Reading the interface of a modelled antibody against a universal stress protein

The target is a universal stress protein from bacteria, and the sequence used may be only one domain of it: MVKYTHILVASDFTDNSGMVIKKAEELAKQMGSHLSLLHVVEPLPGYGYAFVGSAEIELQLVEEAKRQLAKLGKQLNVKDNDQYVEVGPTKIEITRVAEEIGADLIIVGSHGRHGLSNLLGSTANAVIHNADCDVLTVRLKDKI

The starting binder is an antibody Fv, a VH paired with a VL, numbered here sequentially along each chain: VH: QVQLQQPGAELVKPGASVKLSCKASGYTKTGNFMHWVKQRPGHGLEWIGEIDLRKDKANYNEKIQKKATLTADKSSSTAFMQLSSLTSEDSAVYYCARRLSGPGLGVWGAGTTVTVSS VL: DILLTQSPAILSVSPGERVSFSCRASQSVDENLHWYQQRTNGSPRLLIKYPFILESGIPSRFSGSGSGTDFTLSINSVESEDIANYYCQQDYKNPLTFGSGTKLEIK

Folding the sequences together gives this model.
Amino acid sequence: MVKYTHILVASDFTDNSGMVIKKAEELAKQMGSHLSLLHVVEPLPGYGYAFVGSAEIELQLVEEAKRQLAKLGKQLNVKDNDQYVEVGPTKIEITRVAEEIGADLIIVGSHGRHGLSNLLGSTANAVIHNADCDVLTVRLKDKI
Amino acid sequence: QVQLQQPGAELVKPGASVKLSCKASGYTKTGNFMHWVKQRPGHGLEWIGEIDLRKDKANYNEKIQKKATLTADKSSSTAFMQLSSLTSEDSAVYYCARRLSGPGLGVWGAGTTVTVSS
Amino acid sequence: DILLTQSPAILSVSPGERVSFSCRASQSVDENLHWYQQRTNGSPRLLIKYPFILESGIPSRFSGSGSGTDFTLSINSVESEDIANYYCQQDYKNPLTFGSGTKLEIK
């Protein structure tokens, strides 16, 4: 019998991330799994200088992400110590954090916020390729 | 506020073994792996391996001769590295290190200088 | 193993000058490259994680760039406290490897 003890779910704070988060919550409840939340702050093209050249701007972006993740954590009854905000490439950080915290399941959406195809998004594809644990991709419903 | 404490020096005879300690203190959400890095005088840095402090499970640098055995004591937050069959080429500073936030080794111990002399 | 080659081995500059440190990987490491400073008799200190993200507490005169195989660390105005060895490090693929290092000197 397959049993997951520690689930890591990644959120990008989009409307579609709610479906990913709800699936993760349901699975964690069914299995009695520990649930952790991750959001990755990506340096944007054109804003990369701001992360490199200004610690204050980076701190503001991280603190806003922490506030948004805390709202989600309250909804899911996930403690602050199980909420992670990291800075870097999302596709790399998801697998790095999963290893560091000992997650045995990663849950991500199948594609990004603008995906209308059946193709696997670059983040989900990279996580599947690089993760040392099982990965669940949640098929996202497109909004019309 | 995250700190790693290492003893400063160890003097050992050729052929002997030594067990080096690294005690972690302070809070971190991540960084459950303790890394070990060797630096011989006049040389760069060489990764020896890592150990999961919670599971007492190690991964080693498989591209070099295995001299090290990594263990951990969960209750004391202490990692250990035993070096065996020592020769003069094992004389080096041995660092423990952890990630703090994000990738890269953000926290380092002061290093233990191991001297192998006859 | 992924070999990281740093050049030059020694940089000698005057205070206030801009300097750049080169690190070349033997194969692509994507963005999994980090930079460390090590002063004489000190432990390594993480400066930059990924090619360009400064670690907390690192002065803004430090910057980094690159991806794939070619990476650069820069100091836009060298200060005397910057005298040290500088190492790049990849964690794209085990084993983790460090570059050969570049020593910064003040002439």

Everything below, structures and outcomes alike, was computed; none of it was measured in an assay.

The first mutant combined p.Arg54His in VH with p.Tyr50Phe in VL. It is predicted to bind far more weakly than the parent sequence, which was kept. In the parent model, Arg54, in CDR-H2, used its side chain to hydrogen-bond the backbone of the target's Ile101. Tyr50, in CDR-L2, lay against Gly88, Pro89, Ile92 and Glu93 of the target and hydrogen-bonded to Glu93. The mutant could not be placed reliably on the target, so its new contacts are unknown. Phenylalanine keeps the ring but has no hydroxyl, so losing the bond to Glu93 may be part of the problem, though the arginine changed too.

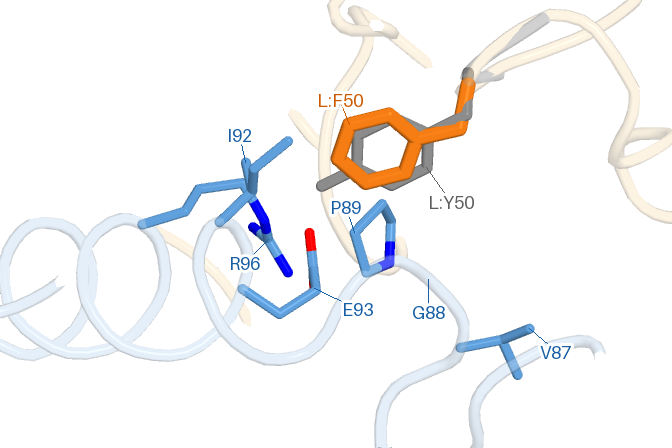
VL p.Tyr50Phe laid onto the earlier design's pose, with the old side chain gray, the new one orange and the target's residues, including Pro89, Ile92 and Glu93, blue. Each close-up shows one of several predicted models, with close polar atoms joined by dashes; the text goes by what most predictions agree on, which may be fewer bonds.

The next mutant joined p.Tyr27Phe + p.Pro103Tyr, both in VH. Computed binding went up, and this became the parent sequence. Tyr27, in CDR-H1, had rested against the target's Asn81, and Phe27 kept no lasting contact. In CDR-H3, Pro103 had touched only Arg96, whereas Tyr103 lay against both Ile92 and Arg96. A salt bridge also appeared between VL Asp30 and the target's Lys91, while VH Thr30 lost its contacts with Tyr84 and Glu100. The larger aromatic side chain at 103 probably helped by covering more of the target, but the two changes were not separated.

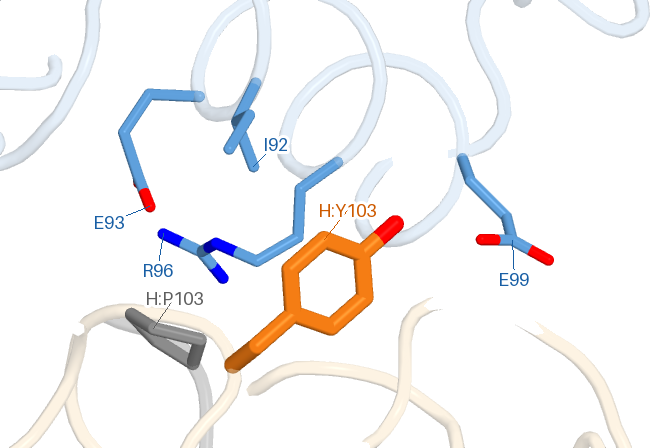
VH p.Pro103Tyr, shown with the target's Ile92, Glu93, Arg96 and Glu99.

Another mutant carried p.Arg99Lys in VH and p.Tyr50Asn in VL. The pair is predicted to be very damaging, and the parent sequence stayed. Arg99, in CDR-H3, had formed a salt bridge with the target's Glu100, and Tyr50 still had its broad contact around Pro89 and its bond to Glu93. No trustworthy arrangement emerged for the mutant. Lysine keeps the positive charge, so charge alone does not account for the drop; asparagine is much smaller than tyrosine and has no ring, which may have cost contact.

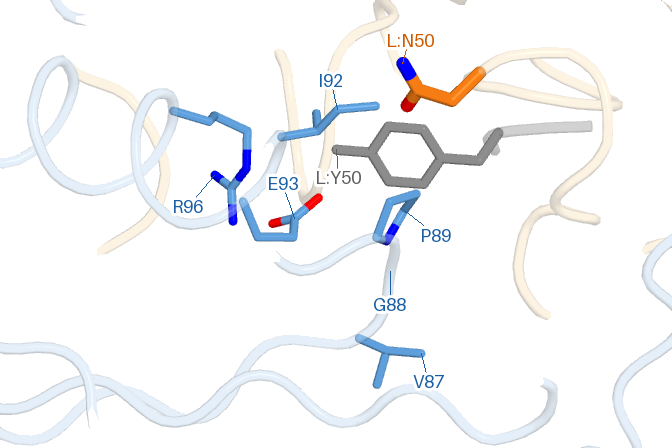
VL p.Tyr50Asn, shown with target residues including Pro89, Ile92 and Glu93.

Then came p.Gly102Thr in VH with p.Lys49Ile in VL. Computed binding fell sharply, and the change was dropped. Gly102, in CDR-H3, sat close to the target's Glu86, Glu93 and Arg96 with only light contact. Lys49, a framework residue, just reached Val87. The model offered no dependable pose for the mutant. Threonine adds bulk where glycine has no side chain, so crowding is a plausible reason, but the loss of the lysine could also have contributed.

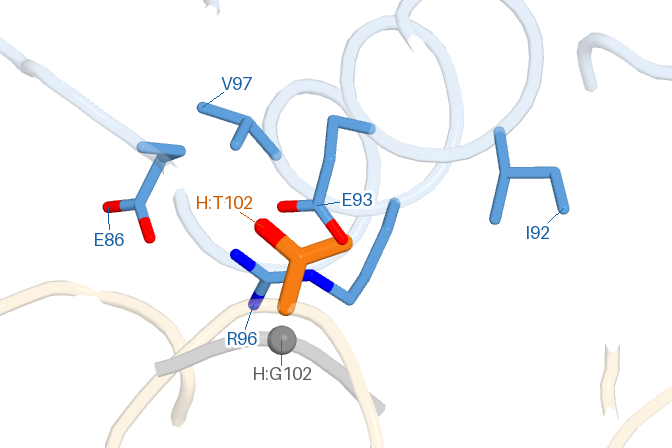
VH p.Gly102Thr laid onto the earlier design's pose, with the target's Glu86, Ile92, Glu93, Arg96 and Val97.

The mutant with p.Asn32Glu in VH and p.Ile53Val in VL is predicted to bind more weakly, so the parent sequence was retained. Asn32, in CDR-H1, had hydrogen-bonded to the target's Glu100 through its own backbone, and its side chain had bonded to the backbone of Glu100. Glu32 kept only a slight contact there. In CDR-L2, Ile53 had rested against Pro43 and Val87, and the shorter valine held on to Pro43 alone. Placing a negative charge beside Glu100 probably hurt, with the smaller valine a possible second cost.

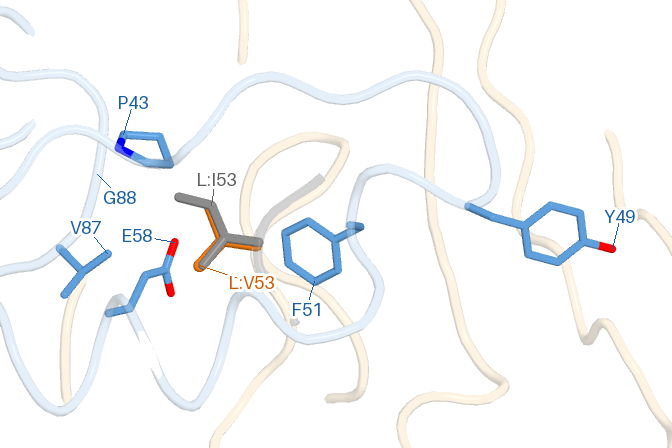
VL p.Ile53Val, shown with target residues including Pro43, Val87 and Gly88.

Next, p.Lys29Tyr + p.Arg54Leu changed two VH positions. The pair is predicted to be harmful, and it was not carried forward. Lys29, in CDR-H1, had used its side chain to hydrogen-bond the backbones of the target's Asp80 and Gln83, while lying against Asn81 and Tyr84. Tyr29 held none of this. Arg54 had only a light touch on Glu100, Ile101 and Gly102 in this parent, and Leu54 lost even that. Both changes removed a positive charge near an acidic stretch of the target, which may explain the fall.

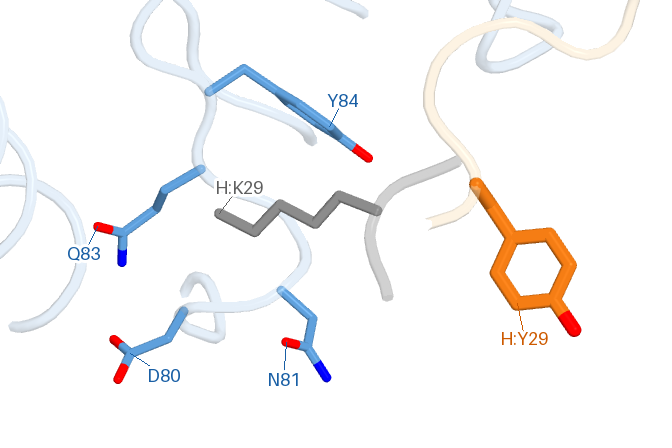
VH p.Lys29Tyr, shown with the target's Asp80, Asn81, Gln83 and Tyr84.

A further mutant paired p.Ser101Asn in VH with p.Tyr50Gly in VL. It is predicted to bind far more weakly, and the parent sequence stood. Ser101, in CDR-H3, had hydrogen-bonded to the target's Glu86, and Tyr50 had its usual contacts with Gly88, Pro89, Ile92 and Glu93. The mutant again had no reliable placement. Glycine removes the whole tyrosine side chain, so a loss of contact there is a likely factor, although the serine change cannot be excluded.

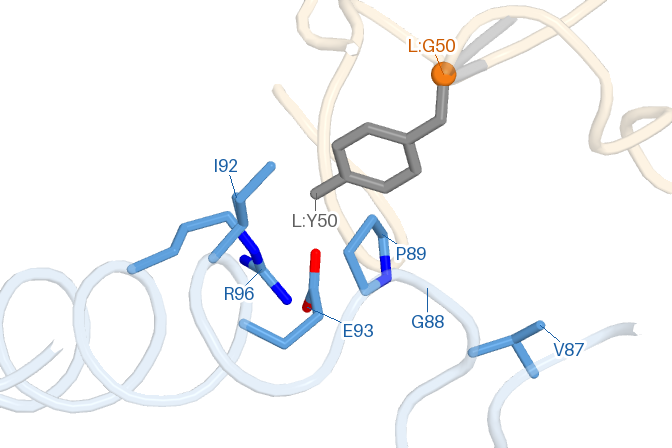
VL p.Tyr50Gly laid onto the earlier design's pose, with target residues including Pro89, Ile92 and Glu93.

The following mutant held p.Phe33His in VH and p.Glu31Met in VL. The combination is predicted to be advantageous, and it became the new parent sequence. Phe33, in CDR-H1, had lain against the target's Glu99 and Glu100; His33 made only slight contact with Glu99. In CDR-L1, Glu31 and its replacement Met31 both rested on Pro89. Elsewhere, VH Thr30 regained contact with Tyr84, and VL Ile53 reached Gly88. A nonpolar methionine suits a proline better than a charged glutamate does, and that may have helped, but the share owed to each change is unknown.

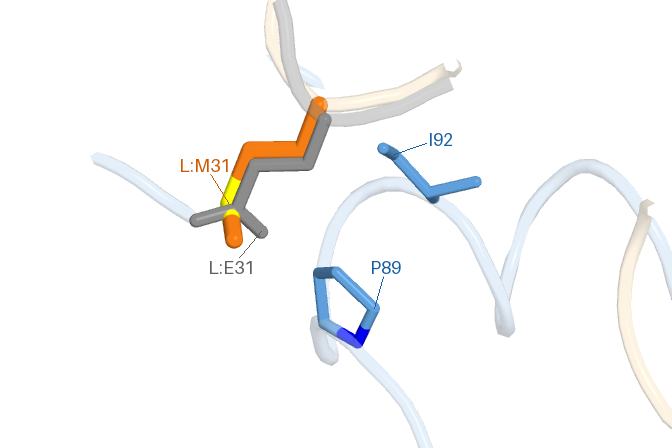
VL p.Glu31Met, shown with the target's Pro89 and Ile92.

In VL, p.Asp30Glu + p.Phe52Asn came next. Computed binding went down, and both changes were discarded. Asp30, in CDR-L1, had formed the salt bridge with the target's Lys91, and Glu30 made no lasting contact despite having the same charge. Phe52, in CDR-L2, had lain against Tyr49 and bonded to it through its backbone, while Asn52 only grazed Pro43. VH His33 gained a hydrogen bond to Glu99, evidently not enough to compensate. The small polar asparagine probably gave up aromatic contact.

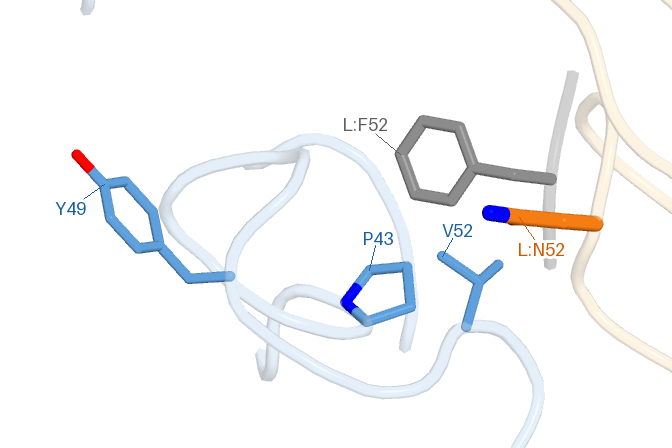
VL p.Phe52Asn, shown with the target's Pro43, Tyr49 and Val52.

Two VH changes followed, p.Lys29Leu + p.Ser101Lys. This mutant is predicted to bind more weakly, leaving the parent sequence in place. Lys29 once more had its bonds to the backbones of Asp80 and Gln83, and Leu29 kept no steady contact. Lys101 did well locally, forming a salt bridge with Glu86 and a bond to the backbone of Val85. Yet the salt bridge between VH Arg99 and Glu100 disappeared, as did contacts made by VH Thr30 and VL Phe52. Leucine cannot form the bonds that Lys29's side chain made, a likely part of the cost.

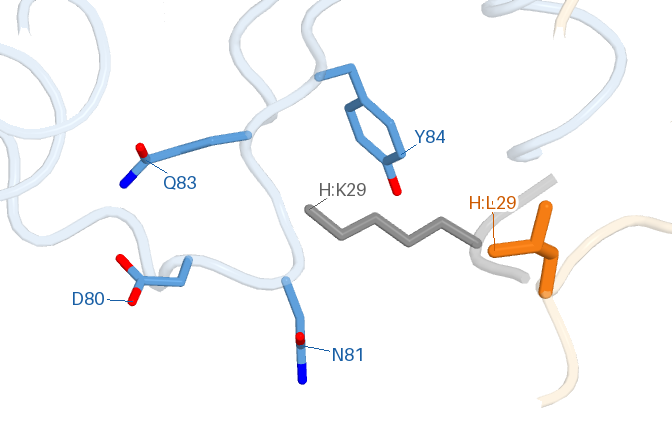
VH p.Lys29Leu, shown with the target's Asp80, Asn81, Gln83 and Tyr84.

The next mutant had p.Gly102Pro in VH and p.Leu54Ala in VL. It is predicted to be severely harmful, and the parent sequence remained. Gly102 lay lightly against Glu86, Glu93 and Arg96, and Leu54, in CDR-L2, just touched Tyr49. No convincing pose was found for the mutant. Proline is bulkier and more rigid than glycine, which may not suit this tight spot, though the leucine was trimmed as well.

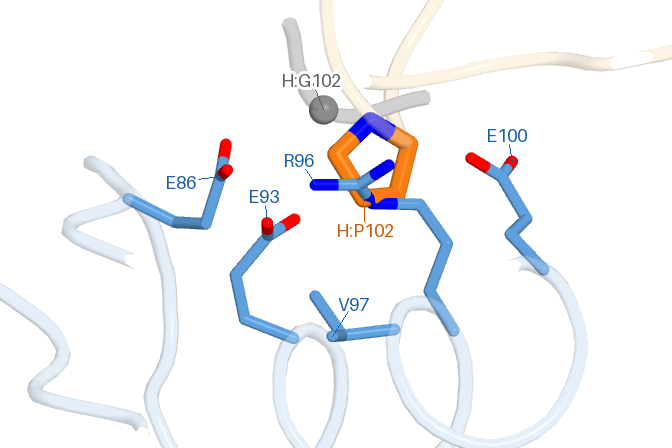
VH p.Gly102Pro laid onto the earlier design's pose, with the target's Glu86, Glu93, Arg96, Val97 and Glu100.

Position 102 changed again in p.Gly102Asn in VH, alongside p.Asp30Thr in VL. Computed binding dropped steeply, and the mutant was set aside. It too lacked a dependable pose. Asparagine adds a side chain where glycine has none, and threonine cannot replace the charge that Asp30 offered Lys91. Either could have contributed.

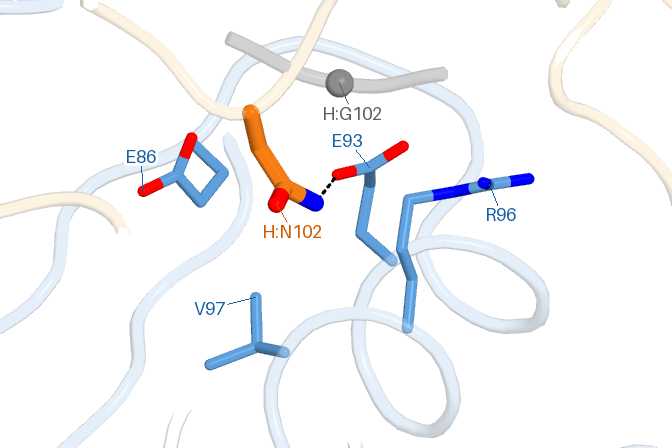
VH p.Gly102Asn, shown with the target's Glu86, Glu93, Arg96 and Val97.

In VL, p.Pro51Tyr + p.Asp91Asn were then tried together. The pair is predicted to be helpful, and it was carried forward as the parent sequence. Neither original residue, Pro51 in CDR-L2 or Asp91 in CDR-L3, had a steady contact with the target. Tyr51 only brushed Pro45, and Asn91 still made none. The other differences were in VH: His33 hydrogen-bonded to Glu99, the Arg54 side chain bonded to the backbone of Glu99, and Asp52 came close to Glu99, an unfavorable pairing of like charges. These contacts do not clearly explain the gain.

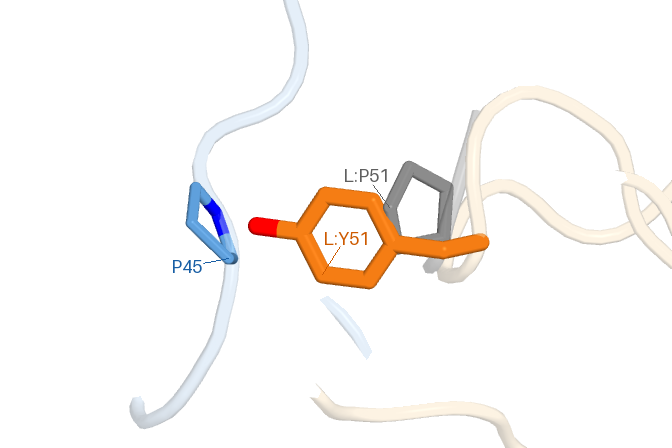
VL p.Pro51Tyr, shown with the target's Pro45.

One more mutant brought together p.Arg99Val in VH and p.Phe52Glu in VL. It is predicted to bind more weakly, so the parent sequence was kept. Arg99 had its salt bridge with Glu100, whereas Val99 only skimmed Arg96. Phe52 had lain across Pro43, Leu44, Pro45 and Tyr49, and Glu52 barely reached Tyr49. VH Asn32 gained a backbone bond to Glu100, but Arg54 lost its bond to Glu99. Valine has no charge to pair with Glu100, and a charged glutamate is a poor match for a largely nonpolar patch; both probably mattered.

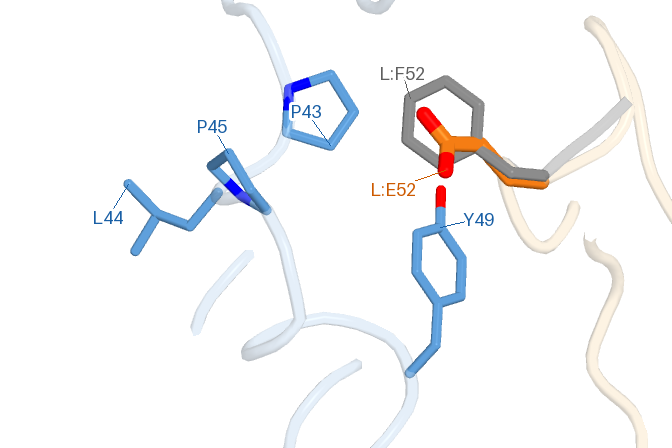
VL p.Phe52Glu, shown with the target's Pro43, Leu44, Pro45 and Tyr49.

The best design overall was therefore the parent sequence from the p.Pro51Tyr + p.Asp91Asn step, predicted to bind far more tightly than the starting Fv: VH: QVQLQQPGAELVKPGASVKLSCKASGFTKTGNHMHWVKQRPGHGLEWIGEIDLRKDKANYNEKIQKKATLTADKSSSTAFMQLSSLTSEDSAVYYCARRLSGYGLGVWGAGTTVTVSS VL: DILLTQSPAILSVSPGERVSFSCRASQSVDMNLHWYQQRTNGSPRLLIKYYFILESGIPSRFSGSGSGTDFTLSINSVESEDIANYYCQQNYKNPLTFGSGTKLEIK

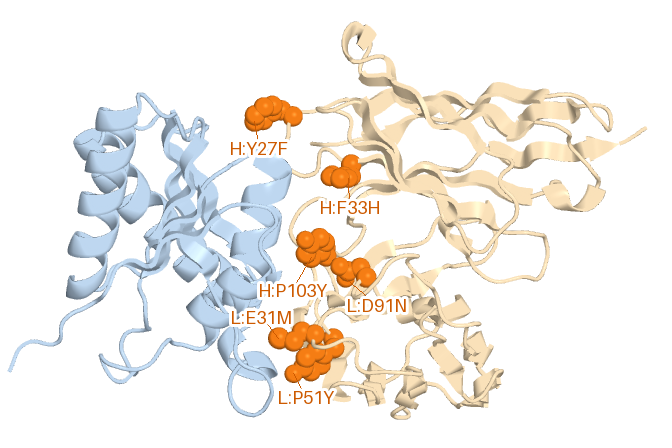
The whole final complex, with the target pale blue, the binder pale orange and the side chains that differ from the start as orange spheres.

What does this target want from a binder? On the VH side, the predictions favor positive, hydrogen-bonding side chains facing its acidic stretch: Lys29 near Asp80 and Gln83, Arg54 near Glu99, and Arg99 beside Glu100. Every replacement tried at these positions came out worse, always with a second change present. Tyrosine at 103 and histidine at 33 came in with improved pairs, so they are reasonable choices rather than proven ones. Position 102 is best left as glycine, since threonine, proline and asparagine all coincided with large losses.

On the VL side, the predictions favor Tyr50, with both its ring and its hydroxyl, against Pro89, Ile92 and Glu93; phenylalanine, asparagine and glycine all accompanied large losses. They also favor an aromatic residue at 52 over the nonpolar patch around Pro43, aspartate at 30 for Lys91, and a nonpolar side chain at 31 against Pro89. The things to avoid are added negative charge near Glu100, polar or charged replacements for Phe52, and any side chain at VH 102. Because the changes always came in pairs, testing them singly would be the best way to firm up these lessons.